Reading a nanobody interface through its mutations

The surface covered by this nanobody is a strand with a helix on either side and a loop near the end of the chain, mixing nonpolar and charged side chains. It belongs to the target, a ribosomal protein eL8/eL30/eS12/Gadd45 domain-containing protein from Eubacteriales. All structures and binding effects described here come from computation, and none has been measured.

Target sequence: MGTPDRTLGALGLCAKARALVCGTPMICEALAGRRKPRLTVLAADNSAATDKRLEDKCRYYGVPTVRIAQDGEALARAVGKSGRLAAVAVTDENLCRLVRSTLDTRNENHNT

Starting nanobody: EVQLVESGGGLVQAGGSLRLSCVASGITIGIISMAWYRQPPGNERDWVATIGLAKTYYADSVKGRFTVSRDNAKNTLYLQMNSLEPEDTATYYCWDEFNSIWGQGTLVTVSS

Numbering runs sequentially along each chain and follows no antibody scheme. Mutations are always in the binder, mostly named by their binding loop (CDR1, CDR2 or CDR3). Each design is made from the reference, the best sequence so far, and replaces it only by outperforming it.

Design 1. Problem: What does G30Y/I32V do in CDR1? Solution: It is expected to hurt. Binder G30 only grazes target R67, and binder I32 grazes target T65 and V66, yet the variant has no reliable placement. Those faint contacts do not explain the loss; a changed loop shape might.

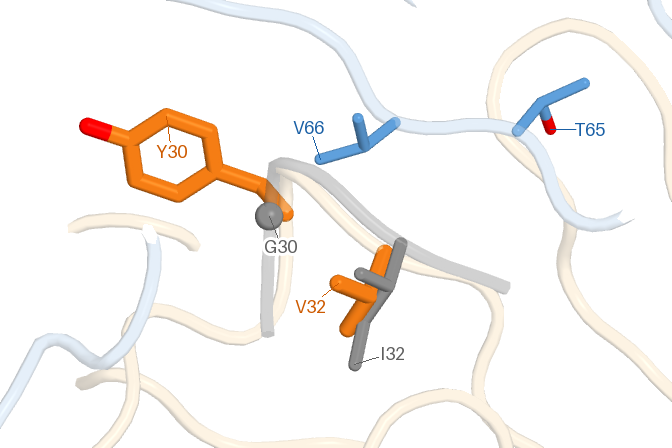
I32V and G30Y near target T65 and V66, with old side chains gray, new ones orange and target residues blue. Here and below, any dashes link polar atoms that lie close in one sampled model; the discussion ignores those that don't recur across predictions.

Design 2. Problem: How does I27Y fare in CDR1? Solution: It is predicted to be very damaging. The backbone of binder I27 hydrogen-bonds to target T105, whereas the tyrosine version finds no convincing position on the target. The large ring may not fit here.

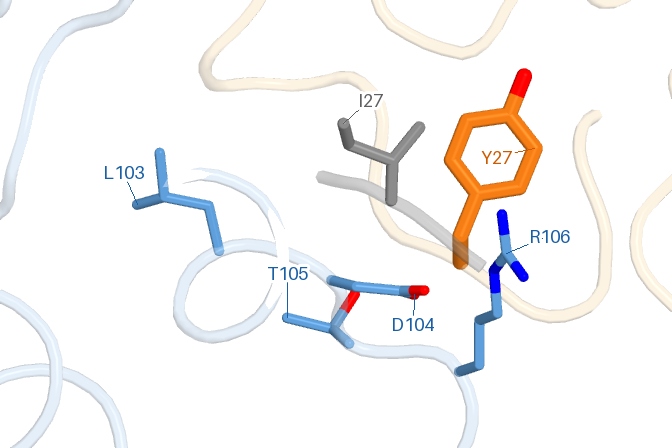
I27Y beside target L103, D104, T105 and R106.

Design 3. Problem: What follows from G26F in CDR1? Solution: It comes out ahead in the prediction and becomes the reference. The glycine hardly reaches target D104 and T105. Phenylalanine rests against target R106 and forms a backbone-to-backbone hydrogen bond with T105. A flat ring suits the long arginine side chain and probably helps anchor this loop.

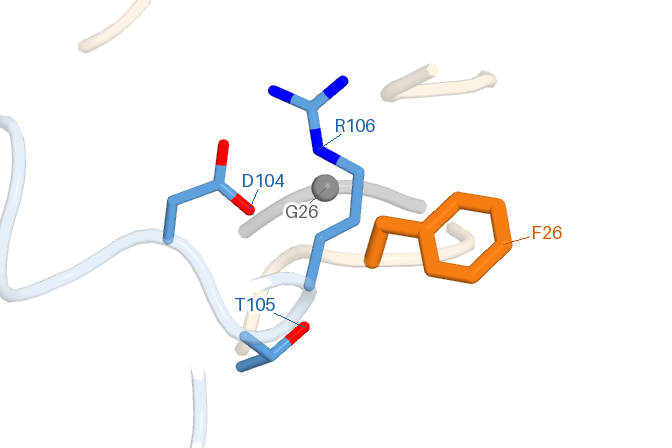
G26F with target D104, T105 and R106.

Design 4. Problem: What is the effect of S33Q/G52N, in CDR1 and CDR2? Solution: The pair is expected to hurt badly. Binder S33 hydrogen-bonds to target R59, and binder G52 lies at the fringe of target E55 and R59. With two larger amides there, no dependable complex emerges, possibly because of crowding.

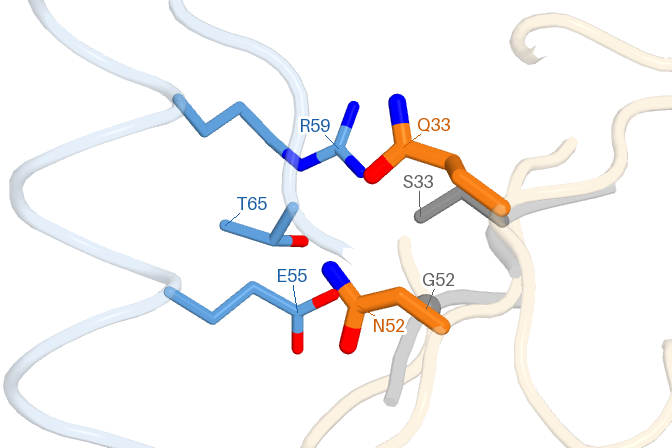
S33Q and G52N laid onto the earlier pose, near target E55, R59 and T65.

Design 5. Problem: How does S33T/Y57M, in the same two loops, compare? Solution: It is predicted to be tolerated, with no clear change, so the reference stays. Threonine gives up the hydrogen bond to target R59. Methionine still leans on R59 but lacks the tyrosine's bond to target D56. Binder K55 trades packing against target K52 for a backbone bond to target E55, which may compensate.

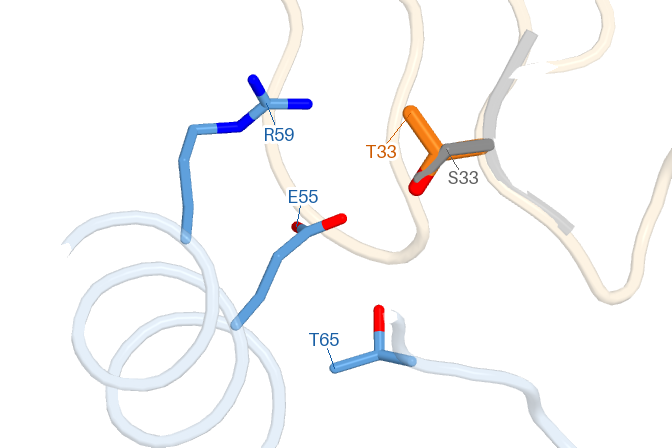
S33T near target E55, R59 and T65.

Design 6. Problem: What happens with G52S/K55Y in CDR2? Solution: This design is expected to help, and both mutations are carried forward. Binder S52 adds a hydrogen bond to target E55. Binder Y55 packs against target K52 as the lysine did, without setting two positive charges together. Either change could be responsible. Elsewhere, binder N99 gains a bond to target R100, while binder Y57 loses its bond to target D56.

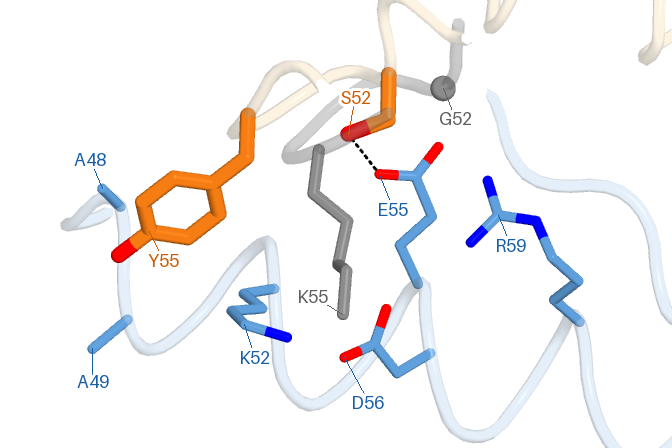
K55Y and G52S facing target A48, K52, E55, D56 and R59.

Design 7. Problem: Where does T28H/S52K, in CDR1 and CDR2, stand? Solution: It comes out behind in the prediction. Histidine builds on the threonine's faint touch of target T105 and bonds to target E108, and binder Y55 and Y57 also gain contacts. However, lysine merely packs against target E55, where serine made a hydrogen bond. The salt bridge from binder E97 to target R59 and the bond from binder N99 to target R100 also go. These losses seem to outweigh the gains.

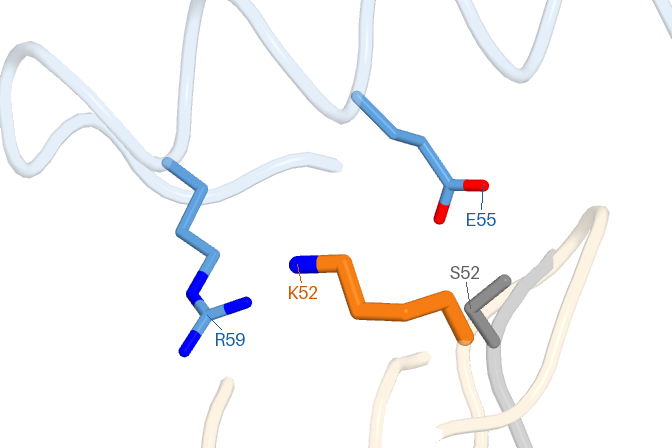
S52K beside target E55 and R59.

Design 8. Problem: What comes of F26H/I31E in CDR1? Solution: The combination is predicted to be highly damaging, and its placement is uncertain. In the reference, binder F26 rests on target R106, and binder I31 lies against target V66 and R67. Burying a glutamate beside valine would plausibly be costly, but the histidine may contribute too.

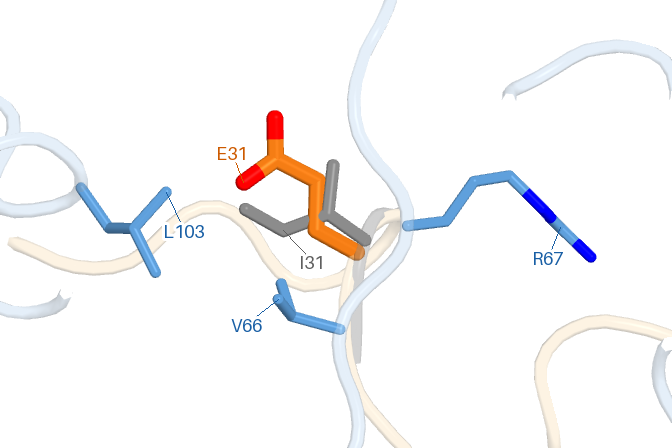
I31E laid onto the earlier pose, by target V66, R67 and L103.

Design 9. Problem: How does S33N/F98L, in CDR1 and CDR3, perform? Solution: It falls far behind in the prediction, with no trustworthy binding position. Binder F98 covers target L39, P64, T65, V66, R100 and L103, a largely nonpolar patch that leucine may underfill. The serine that bonds to target R59 is replaced too, so the cause is unresolved.

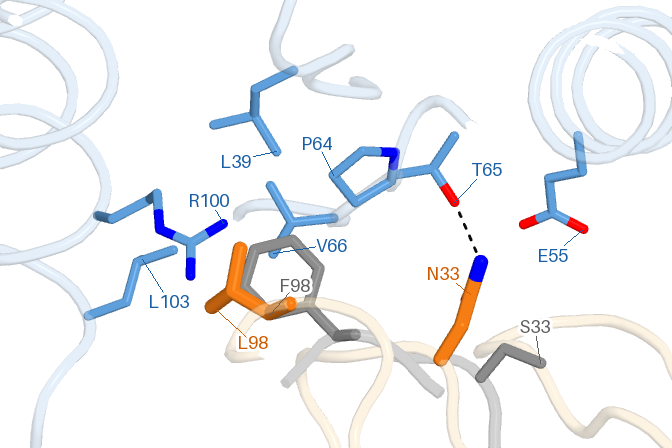
F98L and S33N with target L39, E55, P64, V66, R100 and L103.

Design 10. Problem: What does I31M/L53F do in CDR1 and CDR2? Solution: It is predicted to be advantageous and becomes the reference. Methionine keeps the isoleucine's packing on target V66 and R67 and its backbone bond to R67, and also reaches target I68 and L103. Phenylalanine loses the leucine's backbone bonds to target E55 and R67, but extends its packing from E55, V66 and R67 to L42, D51 and T65. Binder S33 gains a bond to target E55, while binder A54 leaves target D51 and K52. Broader coverage by the pair probably explains the gain.

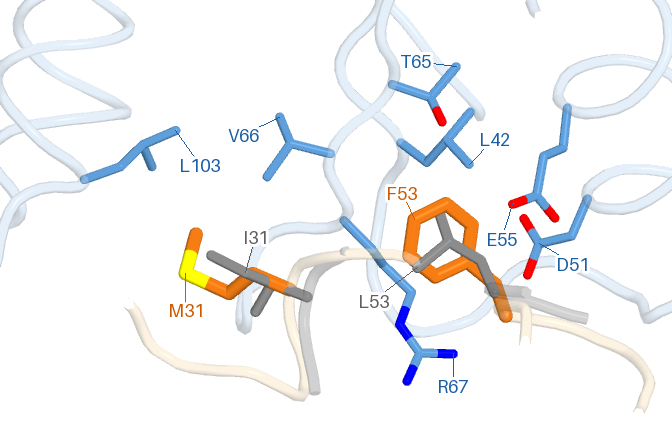
L53F and I31M against target L42, D51, E55, V66, R67 and L103.

Design 11. Problem: What results from F26W/F98Y, in CDR1 and CDR3? Solution: It is expected to hurt severely. Tryptophan preserves the phenylalanine's contacts with target T105 and R106, but tyrosine loses target T65 and L103. Binder I27, F53 and N99 also lose contacts, with target L103, T65 and R100 respectively. The added hydroxyl may unsettle the nonpolar patch, though tryptophan could share the blame.

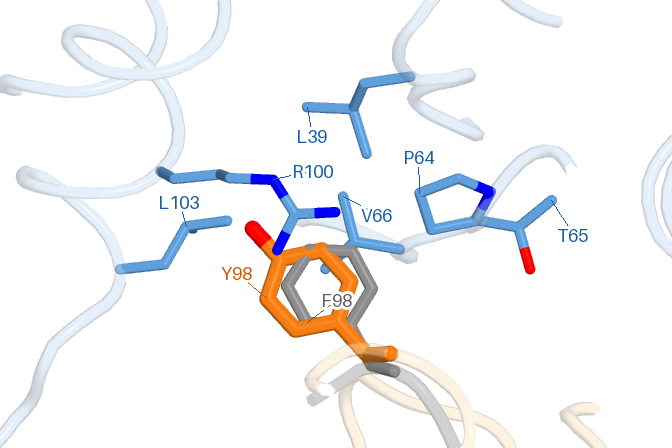
F98Y among target L39, P64, T65, V66, R100 and L103.

Design 12. Problem: What if F26G/M31I restores two starting residues in CDR1? Solution: The design comes out well behind in the prediction. Glycine retains a backbone bond to target T105 but no longer packs on R106, and isoleucine stops packing on target R67 and I68. Binder I27 and F53 also lose some packing. A regained bond from binder Y57 to target D56 apparently cannot make up for this.

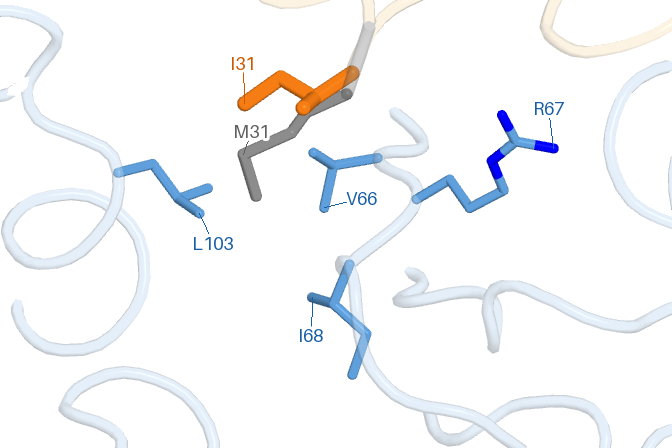
M31I near target V66, R67, I68 and L103.

Design 13. Problem: How does M31I/S52H, in CDR1 and CDR2, turn out? Solution: It is predicted to be strongly damaging, and no credible complex forms in the model. It removes both the methionine that reaches target I68 and the serine that bonds to target E55. Isoleucine is accommodated in earlier references, so suspicion leans toward the bulky histidine.

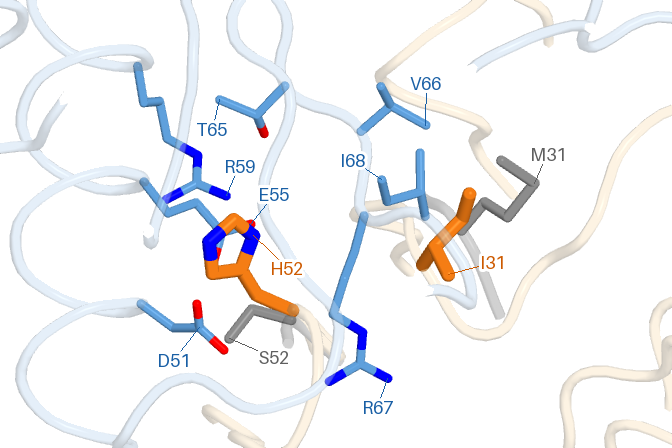
M31I and S52H laid onto the earlier pose, near target E55, R59, V66, R67 and I68.

Design 14. Problem: What is the result of F26D/I27Y in CDR1? Solution: It is expected to hurt greatly, leaving the binder's position unresolved. The replaced residues pack against target R106 and L103, respectively. Aspartate could in principle pair with the arginine, but I27Y is already damaging alone in design 2, so little can be concluded about F26D.

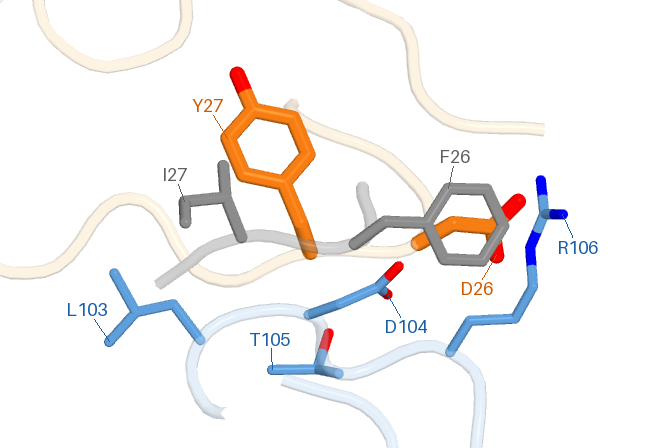
F26D and I27Y laid onto the earlier pose, beside target L103, D104, T105 and R106.

Design 15. Problem: What does N99A do in CDR3? Solution: It comes out behind in the prediction. Asparagine hydrogen-bonds to target R100, whereas alanine makes no lasting contact. With only one mutation involved, that bond is the likely explanation.

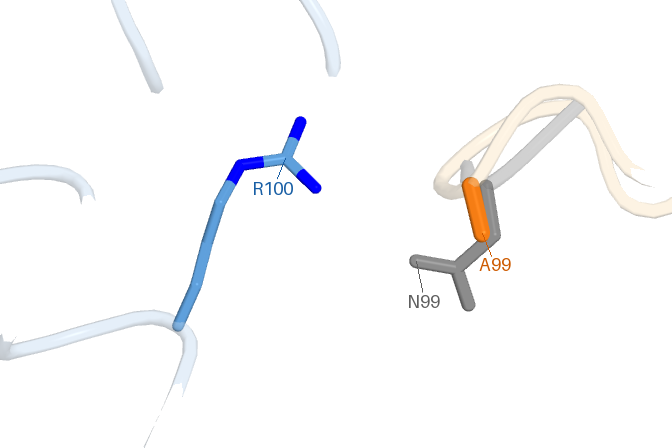
N99A next to target R100.

Design 16. Problem: How does M31D fare in CDR1? Solution: It is predicted to be severely damaging, and the binder cannot be placed with confidence. Methionine lies against target V66, R67, I68 and L103. A short, charged aspartate probably suits this mostly nonpolar site poorly despite the nearby arginine, consistent with design 8.

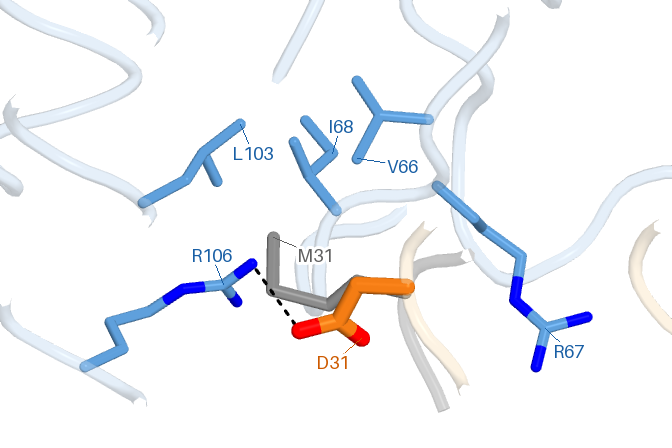
M31D with target V66, R67, I68, L103 and R106.

Design 17. Problem: What follows from F53N in CDR2? Solution: It is expected to hurt a great deal. The ring spans target L42, D51, E55, T65, V66 and R67, while asparagine packs only against R67. Binder S33 also switches its bond from target E55 to R59. The space between helix and strand seems to need a sizeable nonpolar side chain.

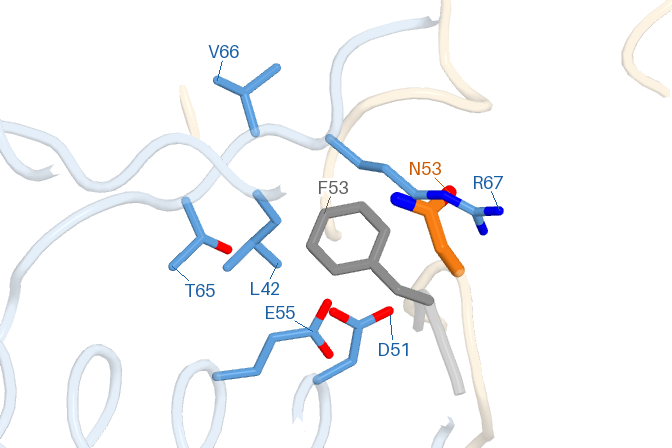
F53N facing target L42, D51, E55, T65, V66 and R67.

Design 18. Problem: How does Y57T/F98Y, in CDR2 and CDR3, compare? Solution: It comes out behind in the prediction. Binder Y57 hydrogen-bonds to target K52, but threonine holds no stable contact. Binder Y98 keeps target L103 this time, yet again loses T65, and binder I27, M31 and F53 each shed a packing contact. The resemblance to design 11 casts doubt on F98Y without isolating it.

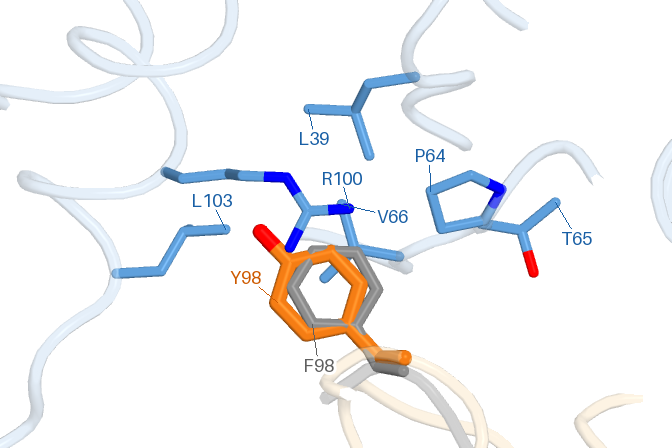
F98Y against target L39, P64, T65, V66, R100 and L103.

Design 19. Problem: What is the effect of G30I/I32R in CDR1? Solution: It is predicted to be very damaging, with no reliable placement. The original glycine and isoleucine only brush target R67 and V66, respectively. As in design 1, direct contacts offer no explanation, and these residues may instead support the loop's shape.

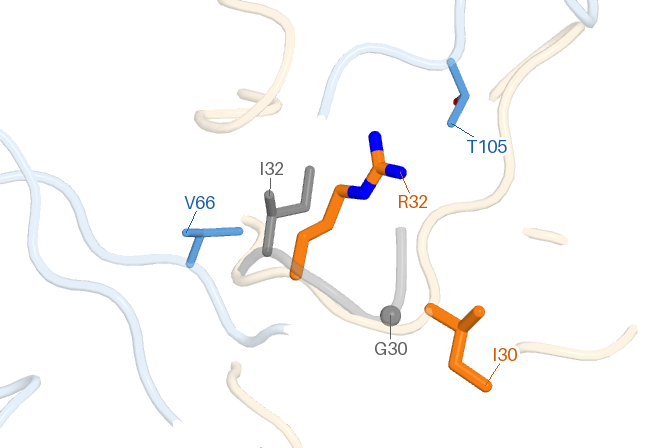
I32R and G30I near target V66 and T105.

The best overall is design 10, carrying G26F/I31M/G52S/L53F/K55Y. It comes out far ahead of the starting nanobody in the prediction, although its interface is modelled with only moderate confidence.

Final nanobody: EVQLVESGGGLVQAGGSLRLSCVASFITIGMISMAWYRQPPGNERDWVATISFAYTYYADSVKGRFTVSRDNAKNTLYLQMNSLEPEDTATYYCWDEFNSIWGQGTLVTVSS

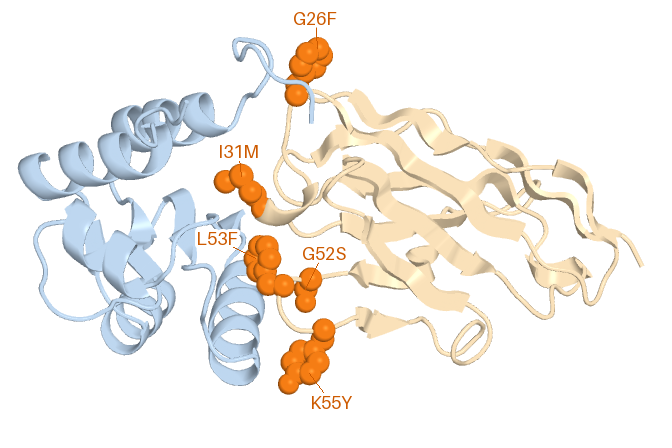
The whole final complex, with the target pale blue, the binder pale orange and side chains that differ from the start as orange spheres.

For this target, the predictions favor nonpolar coverage of the strand around V66. Binder position 31 suits a flexible hydrophobic side chain such as methionine, along with a backbone bond to target R67. Phenylalanines at binder 53 and 98 cover the patches around target L42 and L39, respectively. At the edge, binder F26 rests on target R106 and binder I27 on target L103.

Around that core, the predictions favor small polar residues at binder 33 and 52, facing target E55, and an uncharged ring at binder 55, beside target K52. They also favor keeping binder N99 bonded to target R100 and binder E97 paired with target R59.

The clearest predicted liabilities in the binder, from single mutations, are tyrosine at 27, aspartate at 31, asparagine at 53 and alanine at 99. Paired mutations suggest, less firmly, avoiding larger side chains at 33 and 52, replacement of F98, and changes to G30 and I32 together.